The starting design is a nanobody of 126 residues, docked against a type 11 methyltransferase from Ktedonobacteria.

Target: MSIQKHRPGGTSSHSSPGIVIAFPAWWYDLVVRWFVMNGKEHTFRQMVADLAQLQPGETVLDVGCGTGTLALVAKKSVGEVGRVCGIDPSPSLLAGARRKAERARLPIDFQLGGIEQIPFPDETFDVVLSTFMLHHLPDEIKRQGVAEMLRVLKAGGRLLIVDFAHTEGKEHRSERFGAGEMGLQDVPSLLKEAGFEGLASGKIPFRIRSVAAEHKDYGFVRARKGEGRASVSSHAEALFPQG

Starting nanobody: QVQLVESGGGLVQPGGSLRLSCAASGSIISRSGNGWYRQAPGKQRELVAHITSRGRLNYADSVKGRFTISRDNAKNTVYLQMNSLKPEDTAVYYCNEKRPFTPGRIYSRGDPLDSWGQGTQVTVSS

Modelled complex:
């Protein structure tokens, strides 16, 4: 499988962050299922949805939704009353995502867009999900995107980021300069800087094949948006227990 | 601007009944999805009952057979009839209105996907 390289300054009529996948959407799904995820993509996406503790009737945003696999799992979790939206900068991936959702008869709102300008109103979502997307982005775009994810979250809403983690015992990469060098270990600092609270992180015991030679595990970071001054603090504690 | 006003909450003994009302203004409930959520102290807000714009009913498992959602289009009002109330039903109940799903819609930053009422307290004493 090959991934078309990023082309600096060569985009057509719309600048999209990250790597744009040029393959047809069904080929991407096939590759992700069998060569990247070892045939376990649905199981992994269900595990992500479970980790996010999705509840019936919640409104969820999947940032960098690709061909929509996680968004579909999330929609099943939140049910008919809940709502799922997804954004991705790739029109071809979104076309595949829309076809999958139509075939499954699961209404999901897929929008073209980058994380730096999320096309949804302030305080819309109970949950924002981001998987394997941030590590592809320049660090400035990561910061803009984190601010946008905070903006679209409701007060007391929560964020789950899943991405590659360093193997235990590996040397810290102190040479992270320039675009795209921040990894999952840097995400808590980014989230705190943007105003997120209740940070928690951990590893997910799920092996995947990575295009980066040293990535053998992955992890998560969870965070919440504060309830604000007028909100009841007991709600925030119930959502993210401090004990 | 959509406004939702809940009423009908109160204190009731176990096994009793209450009827919650949600009067809507600034929208037409027959064109919207409307429902009830509840939040007990220290707990996450949860869906209780919902009626879609097409009239399909959804209930949480914990309330099936005891609660009934309905609407009166002439009064622009949504009701929740709560029977056989239990202490675990004690919560603040919120009315919600969800905008219809419209594929490809461009949303403005000031135009939220749903609207909420202020809530009405329901207390089922032991």
């Amino acid at each position: 499988m090959s991934i078309q390289k990023h082309r600096p300054g060569g985009t057509s009529s719309h600048s999209s962050p990250g790597i744009v996948i040029a393959f047809p959407a069904w080929w991407y799904d096939l590759v992700v299922r069998w060569f990247v995820m070892n045939g376990k993509e649905h199981t992994f996406r269900q595990m992500v949805a479970d980790l996010a503790q999705l509840q019936p009737g919640e409104t969820v945003l999947d940032v960098g939704c690709g061909t929509g696999t996680l968004a579909l799992v999330a929609k099943k979790s939140v049910g008919e009353v809940g709502r799922v939206c997804g954004i991705d900068p790739s029109p071809s991936l979104l076309a595949g995502a829309r076809r999958k959702a139509e075939r499954a008869r699961l209404p999901i709102d897929f929008q073209l867009g980058g994380i730096e300008q999320i096309p949804f109103p302030d305080e819309t979502f109970d949950v924002v999900l981001s998987t394997f997307m941030l590590h592809h982005l320049p660090d400035e775009i990561k910061r803009q995107g984190v601010a946008e994810m905070l903006r679209v979250l409701k007060a007391g809403g929560r964020l789950l980021i899943v991405d590659f983690a360093h193997t235990e015992g590996k040397e810290h990469r102190s040479e992270r300069f320039g675009a795209g060098e921040m990894g999952l270990q840097d995400v808590p600092s980014l989230l705190k800087e943007a105003g997120f609270e209740g940070l928690a992180s951990g590893k997910i015991p799920f092996r995947i094949r990575s295009v980066a030679a040293e990535h053998k595990d992955y992890g998560f970071v969870r965070a919440r948006k504060g309830e604000g001054r007028a909100s009841v603090s007991s709600h925030a504690e119930a959502l993210f227990p401090q004990g | 601007q959509v406004q939702l006003v809940e009423s009908g909450g109160g204190l009731v003994q176990p096994g009793g009944s209450l009827r919650l009302s949600c009067a809507a203004s600034g929208s037409i409930i027959s064109r919207s999805g409307n429902g009830w959520y509840r939040q007990a102290p220290g707990k996450q807000r949860e869906l209780v009952a919902h009626i879609t714009s097409r009239g399909r009913l959804n209930y949480a498992d914990s309330v099936k057979g005891r609660f009934t959602i309905s609407r009166d289009n002439a009064k622009n009002t949504v009701y929740l009839q709560m029977n056989s109330l239990k202490p675990e039903d004690t919560a603040v109940y919120y009315c919600n209105e969800k905008r219809p799903f419209t594929p490809g819609r461009i949303y403005s930053r000031g135009d939220p996907l749903d609207s909420w009422g202020q809530g009405t307290q329901v207390t089922v004493s032991s």

Residues are numbered sequentially along each chain. The structures and binding changes described here come from computation, and none has been observed experimentally.

The nanobody's framework and CDR2 meet the target loops carrying Gly57, Glu58, Glu80 and Val81. Its long CDR3 runs across the target's strand residues Arg83, Asp109 and Gln111, over the loop at Phe120 and Pro121, and out to Glu148, Arg151 and Lys154. Each step makes one replacement in the reference, the best design up to that point.

## Step 1: Gly at 111

As a result of p.Asp111Gly, predicted affinity decreases sharply. Asp111, in CDR3, only grazes the target's Pro121, yet the variant has no reliable pose. So little contact cannot explain the loss; glycine may make the loop too flexible. The starting design remains the reference.

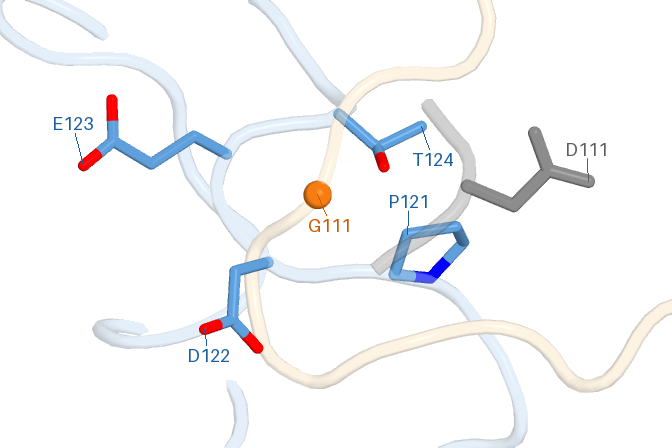
Close-up of p.Asp111Gly near target Pro121, Asp122 and Thr124, with the old side chain gray, the new one orange and target residues blue. Dashes in these pictures mark polar contacts in a single prediction; the description keeps to bonds found in a majority of the models.

## Step 2: Leu at 111

Scored p.Asp111Leu. Verdict: a large predicted loss. Leucine is close to aspartate in size but nonpolar, and again no dependable pose emerges. Flexibility alone is therefore an unlikely explanation, and the carboxylate itself may matter.

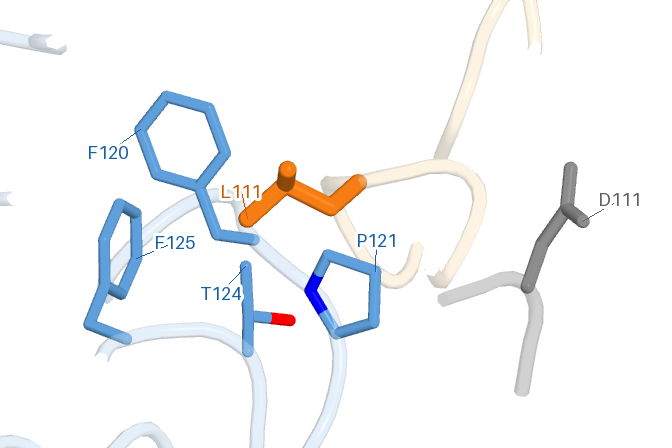
p.Asp111Leu beside target Phe120, Pro121, Thr124 and Phe125.

## Step 3: Ile at 50

Per the model, p.His50Ile probably lowers affinity greatly. His50, in CDR2, rests against the target's Val81. Isoleucine looks a natural partner for valine, but the variant cannot be placed with confidence. Its branched shape may fit poorly where a flat ring lay.

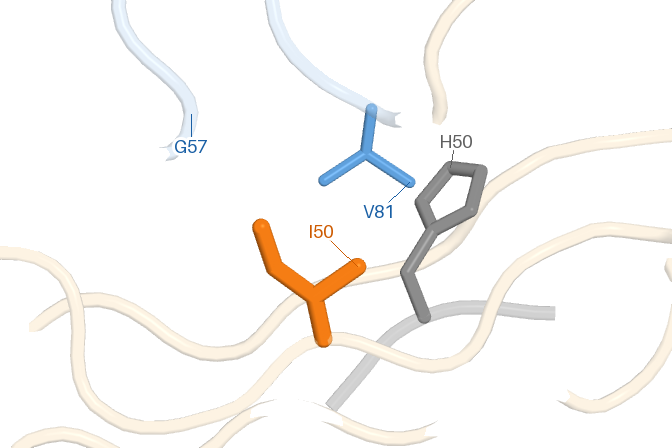
p.His50Ile with target Gly57 and Val81.

## Step 4: Asp at 109

As a result of p.Arg109Asp, computed affinity drops steeply. The binder's Arg109, in CDR3, forms a salt bridge with target Glu148 and a backbone hydrogen bond with Asp122, and lies against Arg151 despite their like charges. Aspartate could relieve that repulsion, but it is shorter and brings negative charge toward acidic neighbors, which may be why no credible pose results.

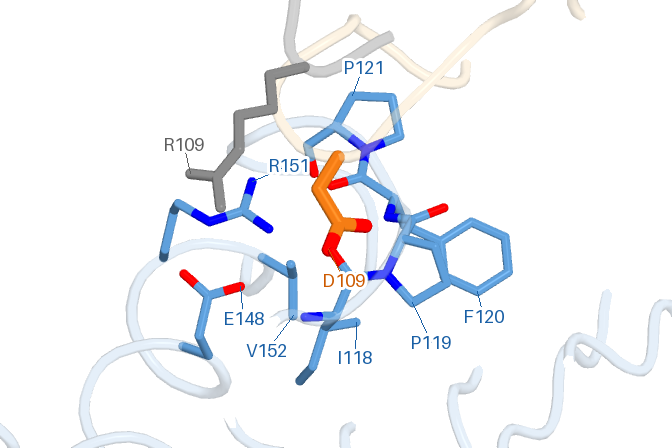
p.Arg109Asp among target Phe120, Pro121, Glu148 and Arg151.

## Step 5: Trp at 98

Scored p.Lys98Trp. Verdict: a heavy loss in the model. Lys98, near the base of CDR3, lies against the target's Val81, which framework and CDR2 residues also surround. The variant's placement is uncertain, perhaps because a rigid indole is too bulky for this shared space.

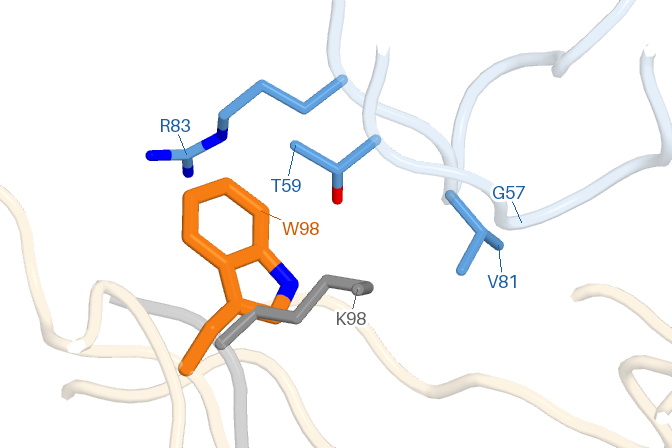
p.Lys98Trp near target Gly57, Thr59, Val81 and Arg83.

## Step 6: Lys at 99

Per the model, p.Arg99Lys probably boosts affinity. This CDR3 position hydrogen-bonds to the target's Arg83 through its backbone both before and after, so the contacts do not explain the gain. Lysine keeps the charge with a smaller head group, which may sit more easily near an arginine. The replacement is carried forward into the reference.

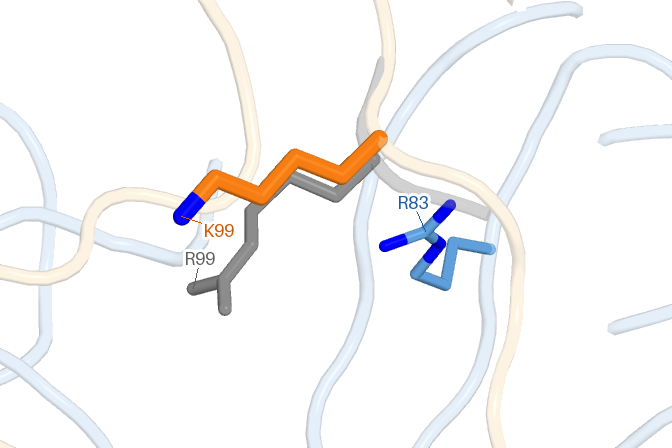
p.Arg99Lys with target Arg83.

## Step 7: Pro at 101

As a result of p.Phe101Pro, modelled affinity falls far below the reference. Phe101, in CDR3, lies across the target's Pro107, Ile108 and Asp109. Proline removes that broad aromatic face and constrains the backbone, and either could account for the lack of a trustworthy pose.

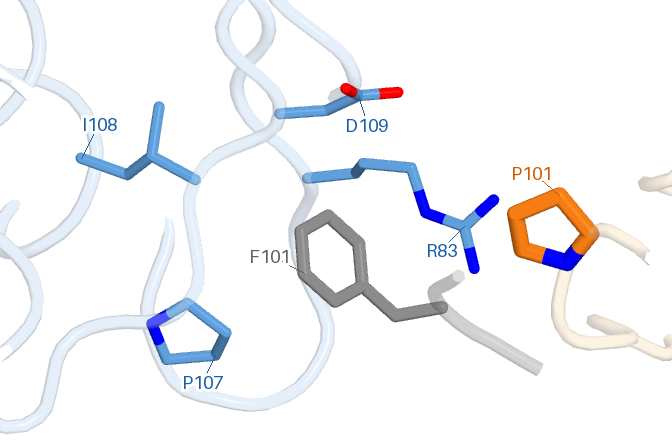
p.Phe101Pro near target Arg83, Pro107, Ile108 and Asp109.

## Step 8: Gly at 101

Scored p.Phe101Gly. Verdict: a large computed loss. Glycine leaves no side chain to cover the target's Pro107 to Asp109, and the complex is again poorly defined. Since rigid and flexible substitutes both fare badly, the missing aromatic ring is the likelier common cause.

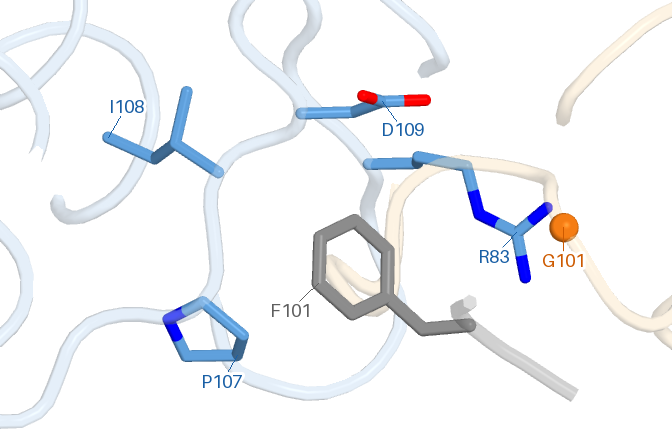
p.Phe101Gly with target Arg83, Pro107, Ile108 and Asp109.

## Step 9: Ile at 107

Per the model, p.Tyr107Ile probably leaves affinity about the same. The binder's Tyr107, in CDR3, hydrogen-bonds to target Asp109 and leans on Phe120 and Pro121. Isoleucine instead nestles against Asp109, Gln111 and Phe120, with a backbone hydrogen bond to Gln111.

The pose shifts, bringing the binder's Arg109 and Leu113 onto Phe120. It also puts the binder's Arg105 near the like-charged target Arg83 and breaks the salt bridge from binder Asp114 to target Lys154. These changes appear to cancel, and Tyr107 stays.

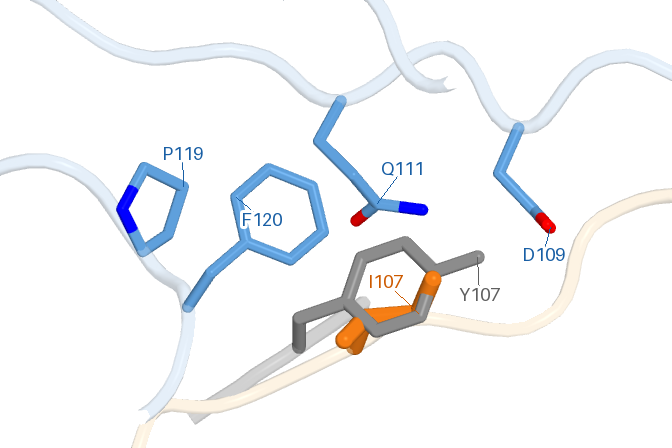
p.Tyr107Ile with target Asp109, Gln111, Pro119 and Phe120.

## Step 10: Gln at 109

As a result of p.Arg109Gln, expected affinity decreases greatly. In the current reference, the binder's Arg109 pairs with target Asp122 and still lies against Arg151. Neutral glutamine cannot form that salt bridge and yields no convincing pose. Together with step 4, this suggests that a long, positive side chain is worth the nearby repulsion.

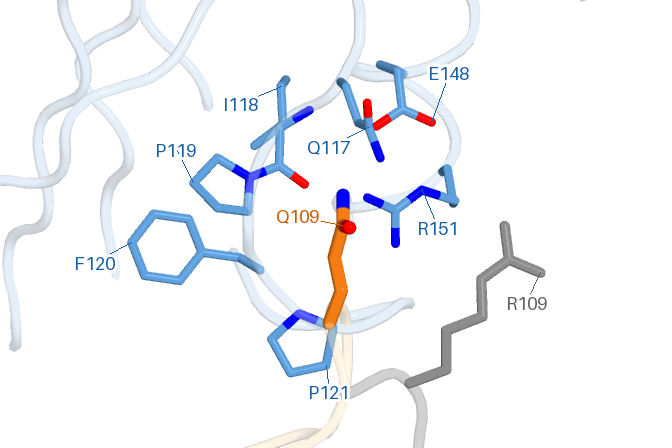
p.Arg109Gln among target Phe120, Pro121, Glu148 and Arg151.

## Step 11: His at 56

Scored p.Arg56His. Verdict: a predicted loss. Arg56, in CDR2, lies along the target's Glu80 and forms a salt bridge with it. Histidine retains only a hydrogen bond to Glu80. Being shorter and mostly uncharged, it is probably a poorer partner for the carboxylate, so Arg56 stays.

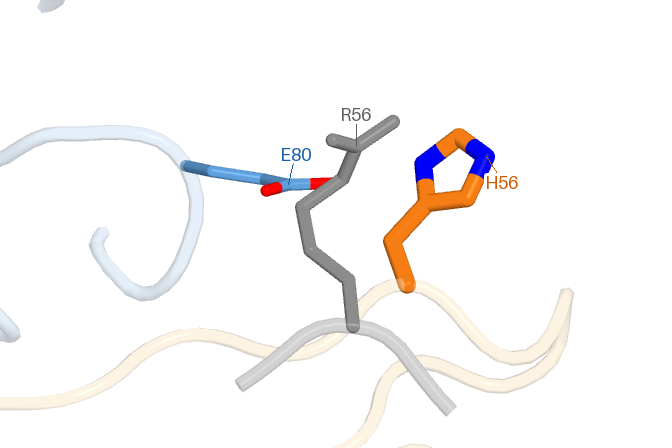
p.Arg56His with target Glu80.

## Step 12: Phe at 114

Per the model, p.Asp114Phe probably weakens binding severely. Phenylalanine removes the salt bridge between this CDR3 position and the target's Lys154, and the variant finds no reliable pose. Step 9 lost that bridge at no net cost, so the bulky nonpolar ring may be the larger problem.

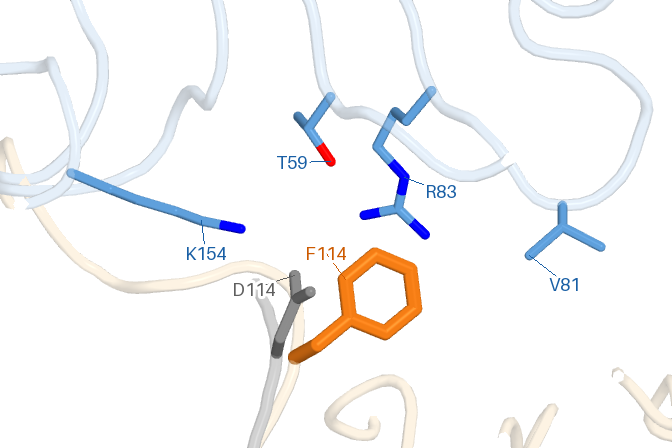
p.Asp114Phe near target Thr59, Val81, Arg83 and Lys154.

## Step 13: Asp at 101

As a result of p.Phe101Asp, predicted affinity plunges. The ring covering the target's Pro107 to Asp109 is gone, and the model cannot settle on a pose. Placing a carboxylate near target Asp109 may add repulsion to the lost packing.

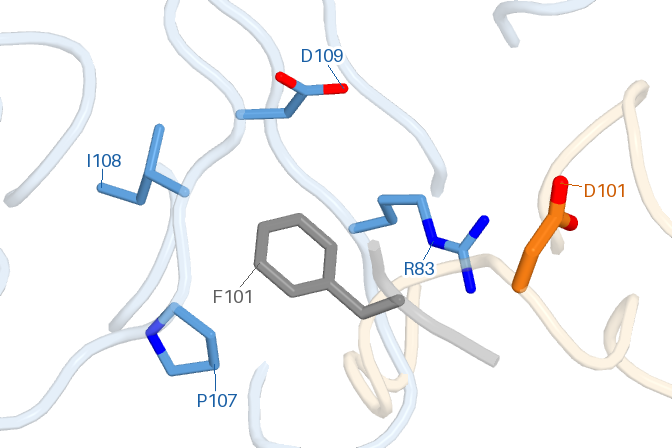
p.Phe101Asp beside target Arg83, Pro107, Ile108 and Asp109.

## Step 14: Tyr at 111

Scored p.Asp111Tyr. Verdict: a large modelled loss. Tyrosine brushes the target's Pro121 just as aspartate does, but the pose moves. The binder's Asn58 loses its hydrogen bond to target Glu80, and Phe101 lifts off Pro107 and Ile108. Position 111 seems to influence how the whole nanobody sits.

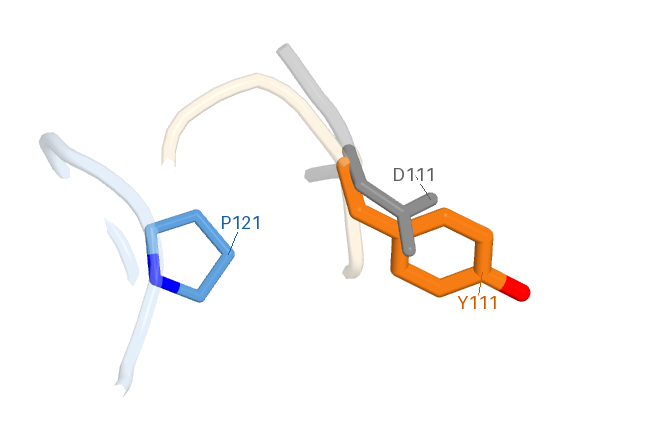
p.Asp111Tyr with target Pro121.

## Step 15: Glu at 111

Per the model, p.Asp111Glu probably lowers affinity. The faint contact with target Pro121 persists, and the binder's Lys98 even gains a hydrogen bond to the backbone of target Gly57, so the contacts do not account for the decline. Glutamate costs less than glycine, leucine or tyrosine, suggesting that both negative charge and short length matter, perhaps for the shape of CDR3. Asp111 stays.

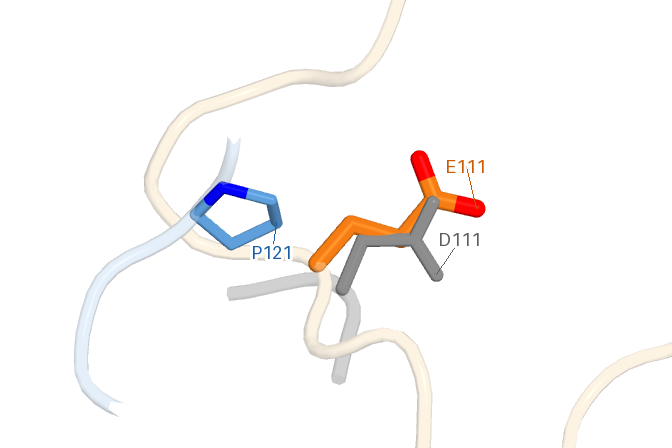
p.Asp111Glu with target Pro121.

## Step 16: His at 101

As a result of p.Phe101His, predicted affinity increases. Histidine keeps the packing against target Pro107 and Asp109, gives up Ile108, and adds a hydrogen bond to Asp109. A flat ring with a polar edge plausibly suits this partly acidic patch.

Elsewhere, the backbone hydrogen bond to target Gln111 passes from the binder's Arg105 to Tyr107, which leaves Pro121. The binder's Arg109 settles onto Phe120, and its Asp114 loses the bridge to Lys154. The new hydrogen bond may thus be only part of the gain. His101 joins Lys99 in the reference.

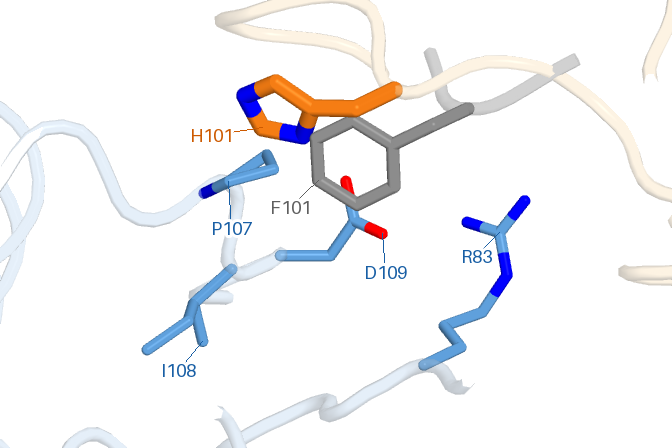
p.Phe101His with target Arg83, Pro107, Ile108 and Asp109.

## Step 17: Asn at 101

Scored p.His101Asn. Verdict: a steep predicted loss. Asparagine can donate a hydrogen bond, as His101 does to target Asp109, but has no ring to lay against Pro107, and no dependable pose is found. Polarity alone appears insufficient, and His101 stays.

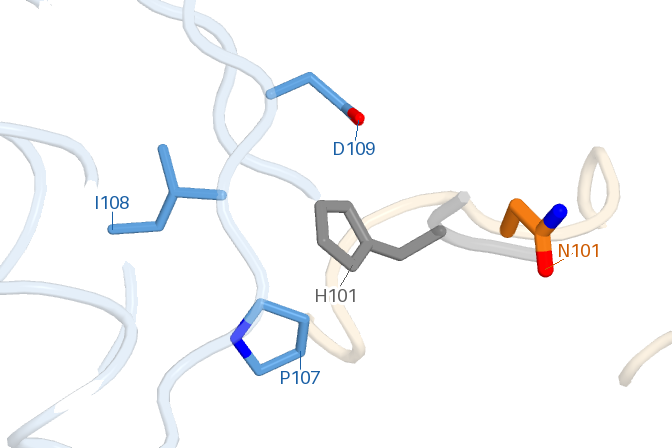
p.His101Asn near target Pro107, Ile108 and Asp109.

## What the target favors

The best design overall comes from step 16 and carries p.Arg99Lys and p.Phe101His. It is predicted to bind far better than the start, with moderate confidence in the modelled interface.

Final nanobody: QVQLVESGGGLVQPGGSLRLSCAASGSIISRSGNGWYRQAPGKQRELVAHITSRGRLNYADSVKGRFTISRDNAKNTVYLQMNSLKPEDTAVYYCNEKKPHTPGRIYSRGDPLDSWGQGTQVTVSS

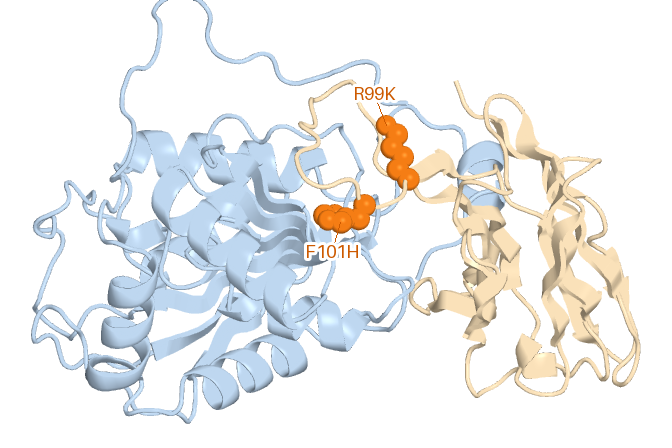
The whole final complex, with the target pale blue, the binder pale orange and the side chains that differ from the start as orange spheres.

In CDR3, the predictions favor an aromatic ring at binder position 101 over target Pro107 and Asp109, preferably histidine, which also hydrogen-bonds. They favor lysine at 99, and arginine at 109, within reach of target Glu148 or Asp122. Binder position 107 accepts tyrosine or isoleucine against target Phe120. Leu113, never varied, covers target Arg83, Thr124 and Phe125.

On the other side of the site, the predictions favor the binder's Arg56 opposite target Glu80, and its His50 and Lys98 against Val81. The binder's Tyr37, Leu47 and Asn58 complete that patch but are untested.

The model argues against nonaromatic residues at binder position 101, removing the positive charge at 56 or 109, isoleucine at 50, and bulky rings at 98 or 114. It also favors leaving Asp111 alone: although that residue hardly meets the target, every replacement tried lowers predicted affinity.